User: This site on a cyclic nucleotide-binding domain-containing protein from Alphaproteobacteria mixes oily side chains, charges of both signs and exposed backbone. How can an 81-residue minibinder satisfy them all?

Target: MMNAIDMSVFARSAGTNVTFPAGATIFRQDDLPDNMYVVQSGTIEMIINGKVVDLCGPKEAFGFLSVIDGEPRTATARAREASEVSVIDPQRFRFMVSEIPHFAEYIMSAMAHRIRGMKEAI

Starting binder: MSLEEEDKERREAFRITHSLVKRKLGRKHRSLEEFIETGFEAVKDVEDEEIRKRLEKLLKNLKKQLEREKAKEKYGGKLNQ

Modelled complex:
């Protein structure tokens, strides 16, 4: 598939890097749109209506739907363990889609993965 | 605050390096490895020493990250028995 290594390294350089302790909430279901994220270390839980529907580990993206379509968050994102993420605001997202080869494919793969994970949790 | 200013400087260094690499190649880069290799060549011509050192620092960090991630992928999926 797409080279996730390249994308995670570019995200660390292009984005803002922050850490979250275990149990910290990054955003909540139904929050207004904001950034997308790429996991650099640790594990992020995606939670819908109180149920963990997916996990995101290193090199995986989350939170991209609201950057793409401008709609409220579909899930809560919570750090299962101490985690580091790269924060990519909408302007940087558009730059990366335009200028970083294969970034769009990386996001499309992340969407496919998220859809499969949500289907299993229903 | 200082972290936000540092992030802005890193993003600016990335944007400048990206522009230099694209100009050097005459096209978009095709991989992170090509970006890094071309980047080291392209930044040698940057006249301002302070700017050049910031770009070199970015490239060194990218190379270090790439090498670290390749090592993780080699071991993280399977252990060599």
């Amino acid at each position: 598939m797409m080279n996730a290594i390249d994308m995670s390294v570019f995200a660390r350089s292009a984005g803002t890097n922050v850490t979250f302790p275990a149990g910290a909430t990054i955003f909540r279901q139904d929050d207004l749109p904001d950034n997308m994220y790429v996991v650099q270390s640790g594990t992020i839980e995606m939670i819908i209506n109180g149920k963990v529907v997916d996990l995101c580990g290193p090199k995986e993206a989350f939170g991209f739907l609201s950057v793409i379509d401008g709609e409220p968050r579909t899930a809560t994102a919570r750090a299962r363990e101490a985690s580091e993420v790269s924060v990519i605001d909408p302007q940087r997202f558009r730059f990366m889609v335009s200028e970083i080869p294969h970034f769009a494919e990386y996001i499309m793969s992340a969407m496919a993965h998220r859809i499969r994970g949500m289907k299993e949790a229903i | 605050m200082s972290l936000e200013e540092e992030d802005k400087e890193r993003r600016e260094a990335f944007r400048i390096t990206h522009s230099l690499v694209k100009r050097k190649l005459g096209r978009k880069h095709r991989s992170l490895e090509e970006f890094i290799e071309t980047g080291f060549e392209a930044v040698k011509d940057v006249e301002d020493e302070e700017i050049r050192k910031r770009l070199e620092k970015l490239l060194k960090n990218l190379k270090k990250q790439l090498e670290r991630e390749k090592a993780k992928e080699k071991y993280g999926g399977k252990l060599n028995q």

Advisor: We can compare each design with the reference, the best design so far. All structures and binding outcomes here are computed, not measured.

User: Is glutamine in place of Asp7 bad news for binding?

Advisor: No, predicted binding improves greatly. On the binder's first helix, Asp7 hydrogen-bonds to target Thr16. Glutamine lies against Thr16 and Asn17 and bonds to the Asn17 backbone, probably helped by its longer reach and hydrogen-donating amide. This becomes the reference.

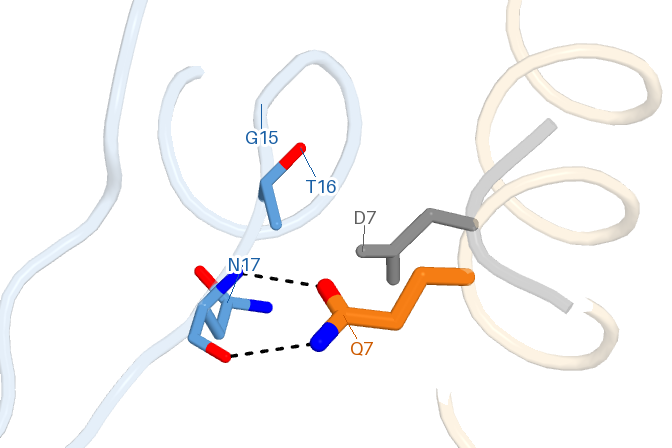
Glutamine (orange) in place of Asp7 (gray), with target Gly15, Thr16 and Asn17 (blue). Each close-up shows one of several predicted models, with close polar atoms joined by dashes; the discussion ignores those that don't recur across predictions.

User: Consider leucine in place of Gln7. Does it raise, lower or preserve binding?

Advisor: It lowers predicted binding sharply. Leucine cannot make the bond to Asn17 and only grazes target Ala14, Gly15 and Thr16. Binder Arg10 also loses its bond to the target's Arg12 backbone.

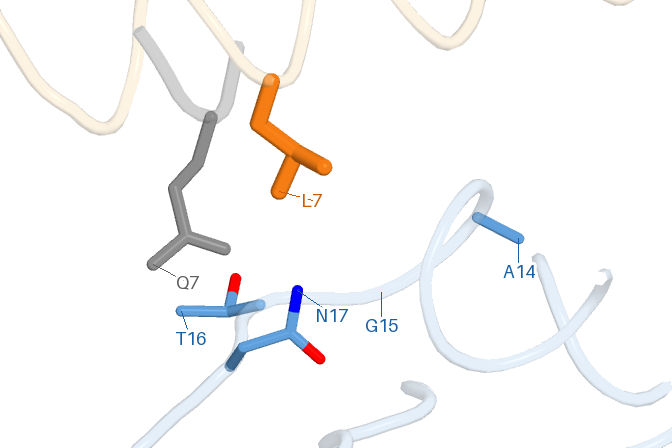
Leucine in place of Gln7, with target Ala14 through Asn17.

User: Characterise the effect of asparagine in place of Gln7 with leucine in place of Phe35.

Advisor: Very unfavourable for predicted binding. No reliable pose emerges, so there are no new contacts to interpret. The shorter amide might miss target Asn17, and leucine might cover target Phe10 less well than Phe35 does, but their effects cannot be separated.

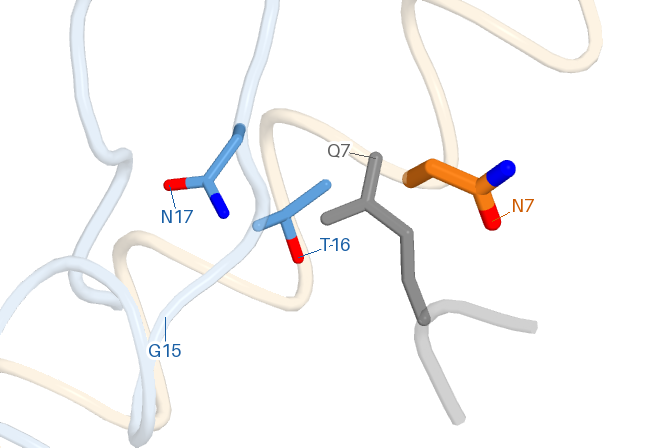
Asparagine in place of Gln7, overlaid on the reference pose, with target Gly15, Thr16 and Asn17.

User: So if I introduce tyrosine in place of Leu66, does binding go down?

Advisor: No, predicted binding holds about steady. Leu66, on the third helix, skims target Ile5 and Asp6. Tyrosine rests against Ile5 without evident benefit, so the reference keeps leucine.

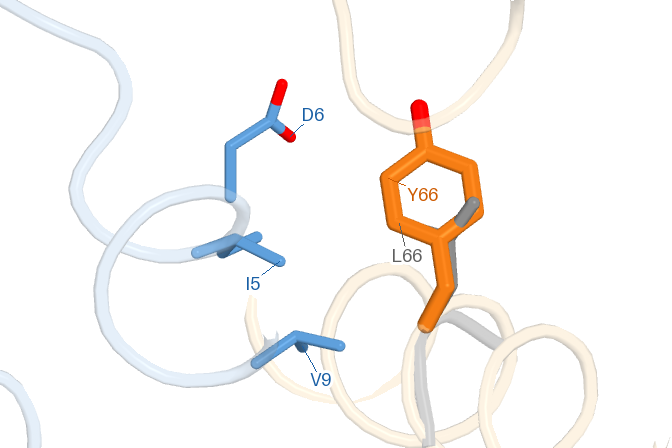
Tyrosine in place of Leu66, with target Ile5, Asp6 and Val9.

User: Is tryptophan in place of Gln65 predicted to strengthen or weaken binding?

Advisor: It is predicted to weaken it greatly. Gln65 touches target Val9 and hydrogen-bonds to Arg12. The variant cannot be placed with confidence, perhaps because the bulky ring fits poorly where a slim amide sits.

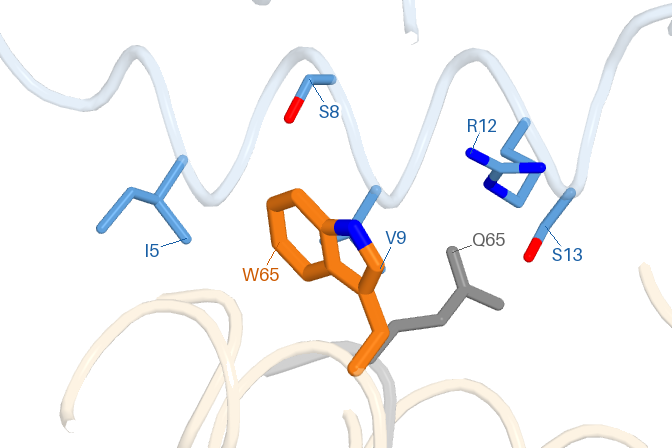
Tryptophan in place of Gln65, overlaid on the reference pose, with target Ser8, Val9 and Arg12.

User: Is isoleucine in place of Arg10, with proline in place of Arg11, bad news?

Advisor: Yes, modelled binding falls steeply. Arg10 bonds to the backbone of target Arg12, Ser13 and Gly15, whereas isoleucine finds no lasting contact. Proline touches target Arg92 but lacks Arg11's bond to Thr16, and may distort the helix. Either change could be responsible.

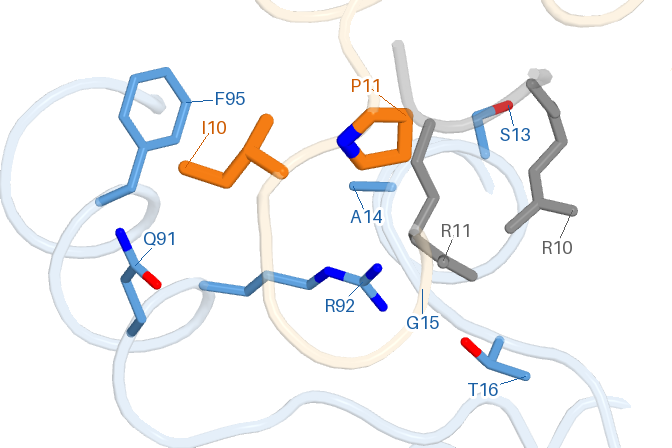
Isoleucine and proline in place of Arg10 and Arg11, with target Ser13 through Thr16 and Arg92.

User: Consider aspartate in place of Arg15. Does binding rise, fall or hold?

Advisor: Predicted binding rises. Arg15 leans on target Phe95, while aspartate forms a salt bridge with target Arg92. Binder Arg11 also no longer sits against Arg92, so attraction appears to replace repulsion. Asp15 joins Gln7 in the reference.

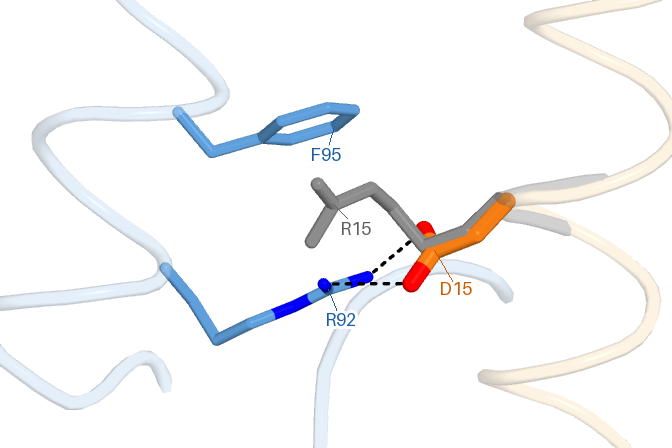
Aspartate in place of Arg15, with target Arg92 and Phe95.

User: Characterise glutamate in place of Arg10 together with isoleucine in place of Glu69.

Advisor: Strongly unfavourable, by prediction. Glutamate cannot donate hydrogen bonds to backbone carbonyls as arginine can, and merely brushes target Ser13. Isoleucine keeps Glu69's contact with target Ile5 but forfeits its salt bridge to Lys59. Both losses may matter.

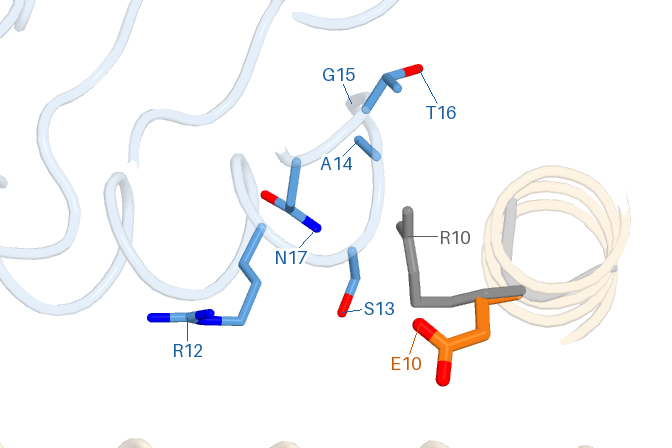
Glutamate in place of Arg10, with target Arg12 through Asn17.

User: So with asparagine in place of Leu32, does binding go down?

Advisor: Yes, computed binding drops a long way. Leu32, on the second helix, nestles against target Asp6, Val9 and Phe10. Asparagine bonds to Asp6 and touches Phe10 but loses Val9, while binder His29 loses Phe10. A polar amide probably suits this oily patch poorly.

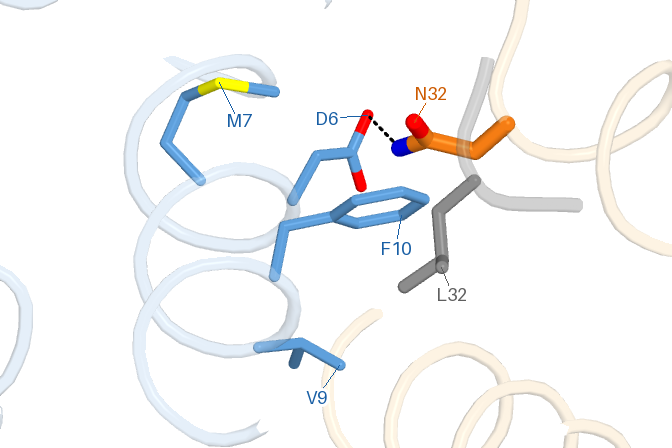
Asparagine in place of Leu32, with target Asp6, Val9 and Phe10.

User: Is tyrosine in place of Gln7 expected to strengthen or weaken binding?

Advisor: It is expected to weaken it severely. The ring lies on target Gly15 and Thr16 without bonding to Asn17, and binder Arg10 again loses its bond to target Arg12. The position seems to need both glutamine's length and its amide.

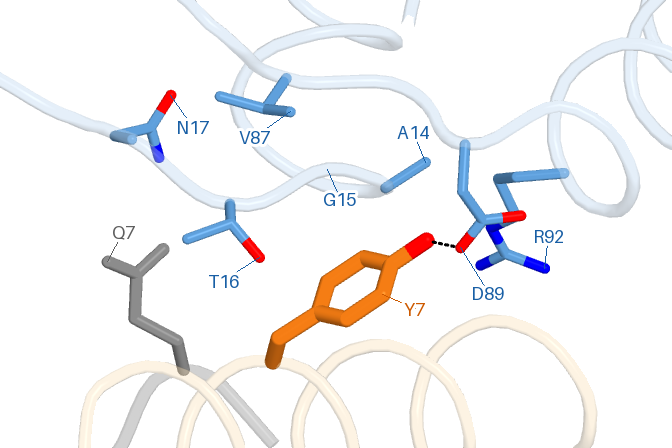
Tyrosine in place of Gln7, with target Ala14 through Asn17, Asp89 and Arg92.

User: Is tyrosine in place of Phe14, with phenylalanine in place of Leu58, bad news?

Advisor: Yes, predicted binding declines. Phe14 sits among target Phe10, Ser13, Ala14, Phe95 and Ile100, and tyrosine loses Ile100. Phe58 meets Ser13 more fully than leucine does, while binder Gln65 loses its bond to target Arg12. A hydroxyl may be unwelcome among oily groups, but neither change is isolated.

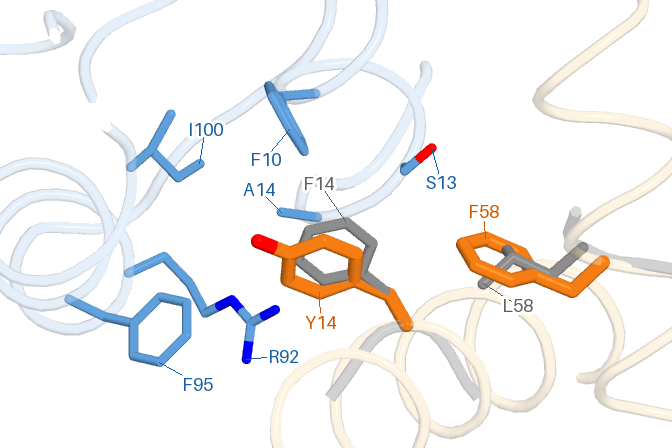
Tyrosine in place of Phe14 and phenylalanine in place of Leu58, with target Phe10, Ser13, Phe95 and Ile100.

User: Consider glutamate in place of Arg10 with phenylalanine in place of Leu32. Does the pair raise, lower or preserve binding?

Advisor: It lowers modelled binding sharply. Glutamate bonds to target Ser13 but does not reproduce arginine's backbone network. Phe32 keeps leucine's packing partners but loses the backbone bond to target Asp6. Losing Arg10 is a plausible cause, though this design does not isolate it.

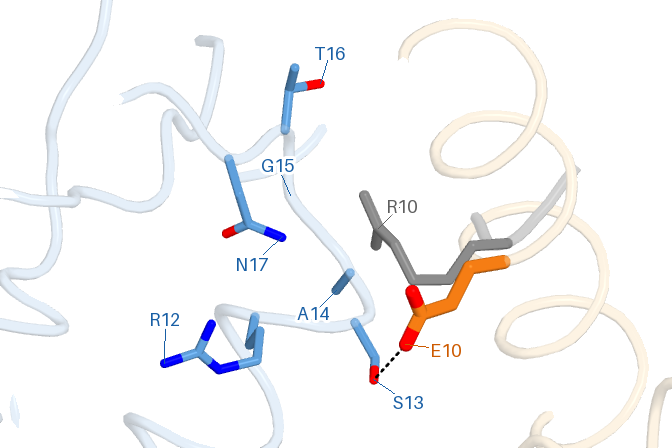
Glutamate in place of Arg10, with target Arg12 through Asn17.

User: Characterise the effect of proline in place of Leu58.

Advisor: Unfavourable: predicted binding suffers. Leucine's faint contact with target Ser13 disappears, as does binder Gln65's bond to target Arg12. With so little direct contact at stake, proline probably acts by disturbing the third helix.

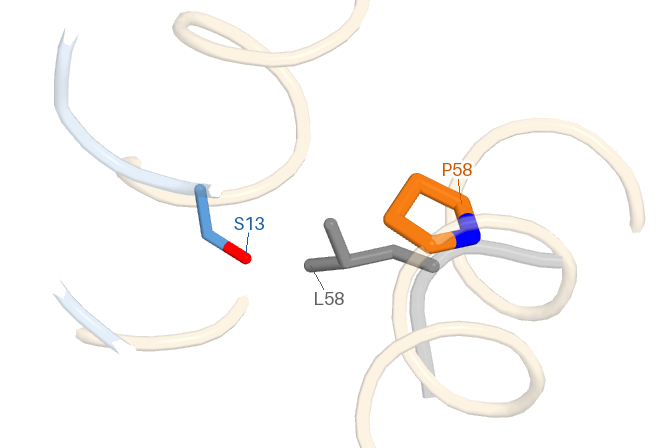
Proline in place of Leu58, with target Ser13.

User: So if I introduce methionine in place of Phe14, does binding go down?

Advisor: Yes, predicted binding drops. Methionine keeps target Phe10, Ser13 and Ala14 but misses Phe95 and Ile100, and binder His18 and Gln65 lose hydrogen bonds. A nonpolar ring apparently spans this patch better.

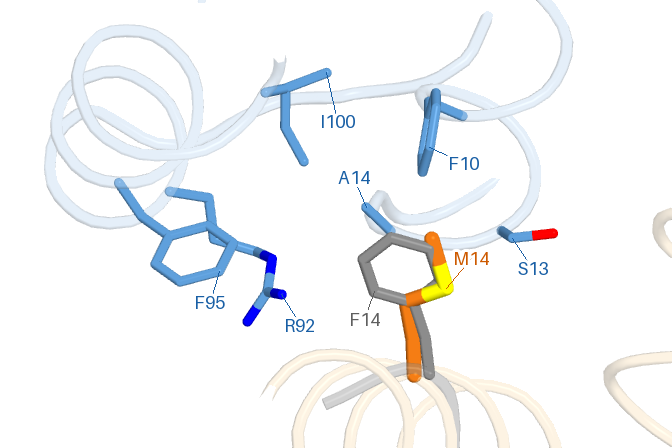
Methionine in place of Phe14, with target Phe10, Ala14, Phe95 and Ile100.

User: Is glutamine in place of Leu32 predicted to strengthen or weaken binding?

Advisor: It is predicted to weaken it greatly. There is no trustworthy pose to inspect, but as with asparagine, polarity beside target Val9 and Phe10 is a likely cause.

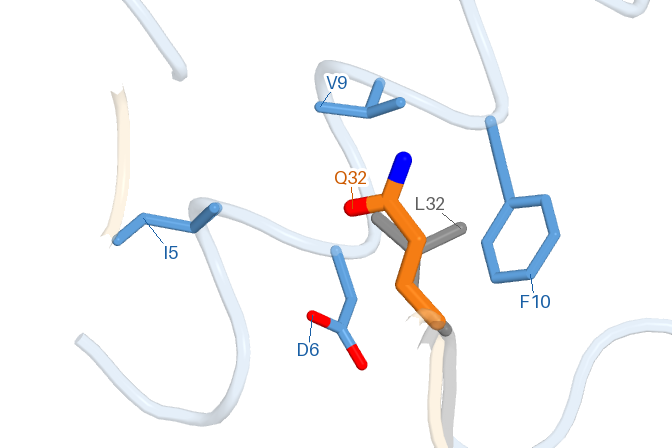
Glutamine in place of Leu32, overlaid on the reference pose, with target Asp6, Val9 and Phe10.

User: Is alanine in place of Leu32, with methionine in place of Leu62, bad news?

Advisor: No, predicted binding improves. Alanine gives up target Val9 but retains Phe10 and the backbone bond to Asp6. Where Leu62 hardly reaches the target, methionine settles onto Val9, Phe10 and Ser13. Binder Gln65 adds bonds to target Gln40 and the Ser8 backbone. Methionine may fill space that alanine frees, but the credit belongs to the pair, and both enter the reference.

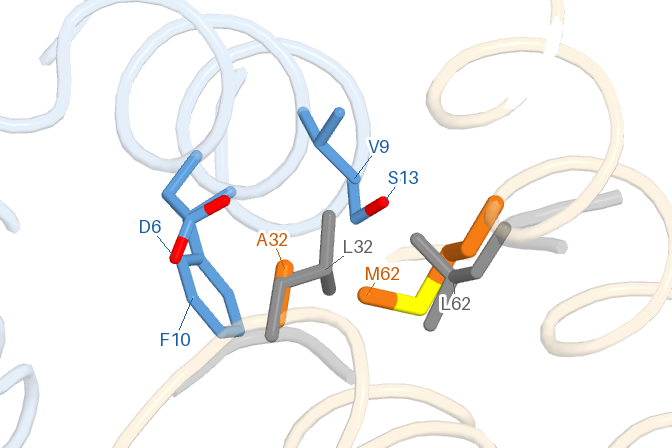
Alanine in place of Leu32 and methionine in place of Leu62, with target Asp6, Val9, Phe10 and Ser13.

User: Which design is best overall?

Advisor: The one carrying Gln7, Asp15, Ala32 and Met62, predicted to bind far better than the start, with a confidently modelled interface: MSLEEEQKERREAFDITHSLVKRKLGRKHRSAEEFIETGFEAVKDVEDEEIRKRLEKLLKNMKKQLEREKAKEKYGGKLNQ

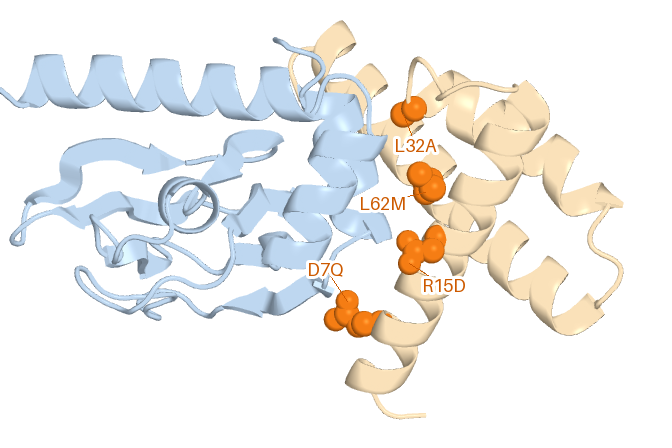
The final complex, with the target pale blue, the binder pale orange and side chains differing from the start as orange spheres.

User: What does this target want from a binder?

Advisor: The predictions favour Gln7 and Arg10 for hydrogen bonding to the target's exposed backbone, and an acid at position 15 facing target Arg92. Around target Val9, Phe10, Phe95 and Ile100, they favour nonpolar cover from binder Phe14, Phe35 and the pairing of Ala32 with Met62. The best design also keeps Gln65's amide by target Arg12 and Glu69's charge by target Lys59.

They disfavour leucine or tyrosine at position 7, amides at 32, losing the ring at 14, tryptophan at 65 and proline within the contacting helices.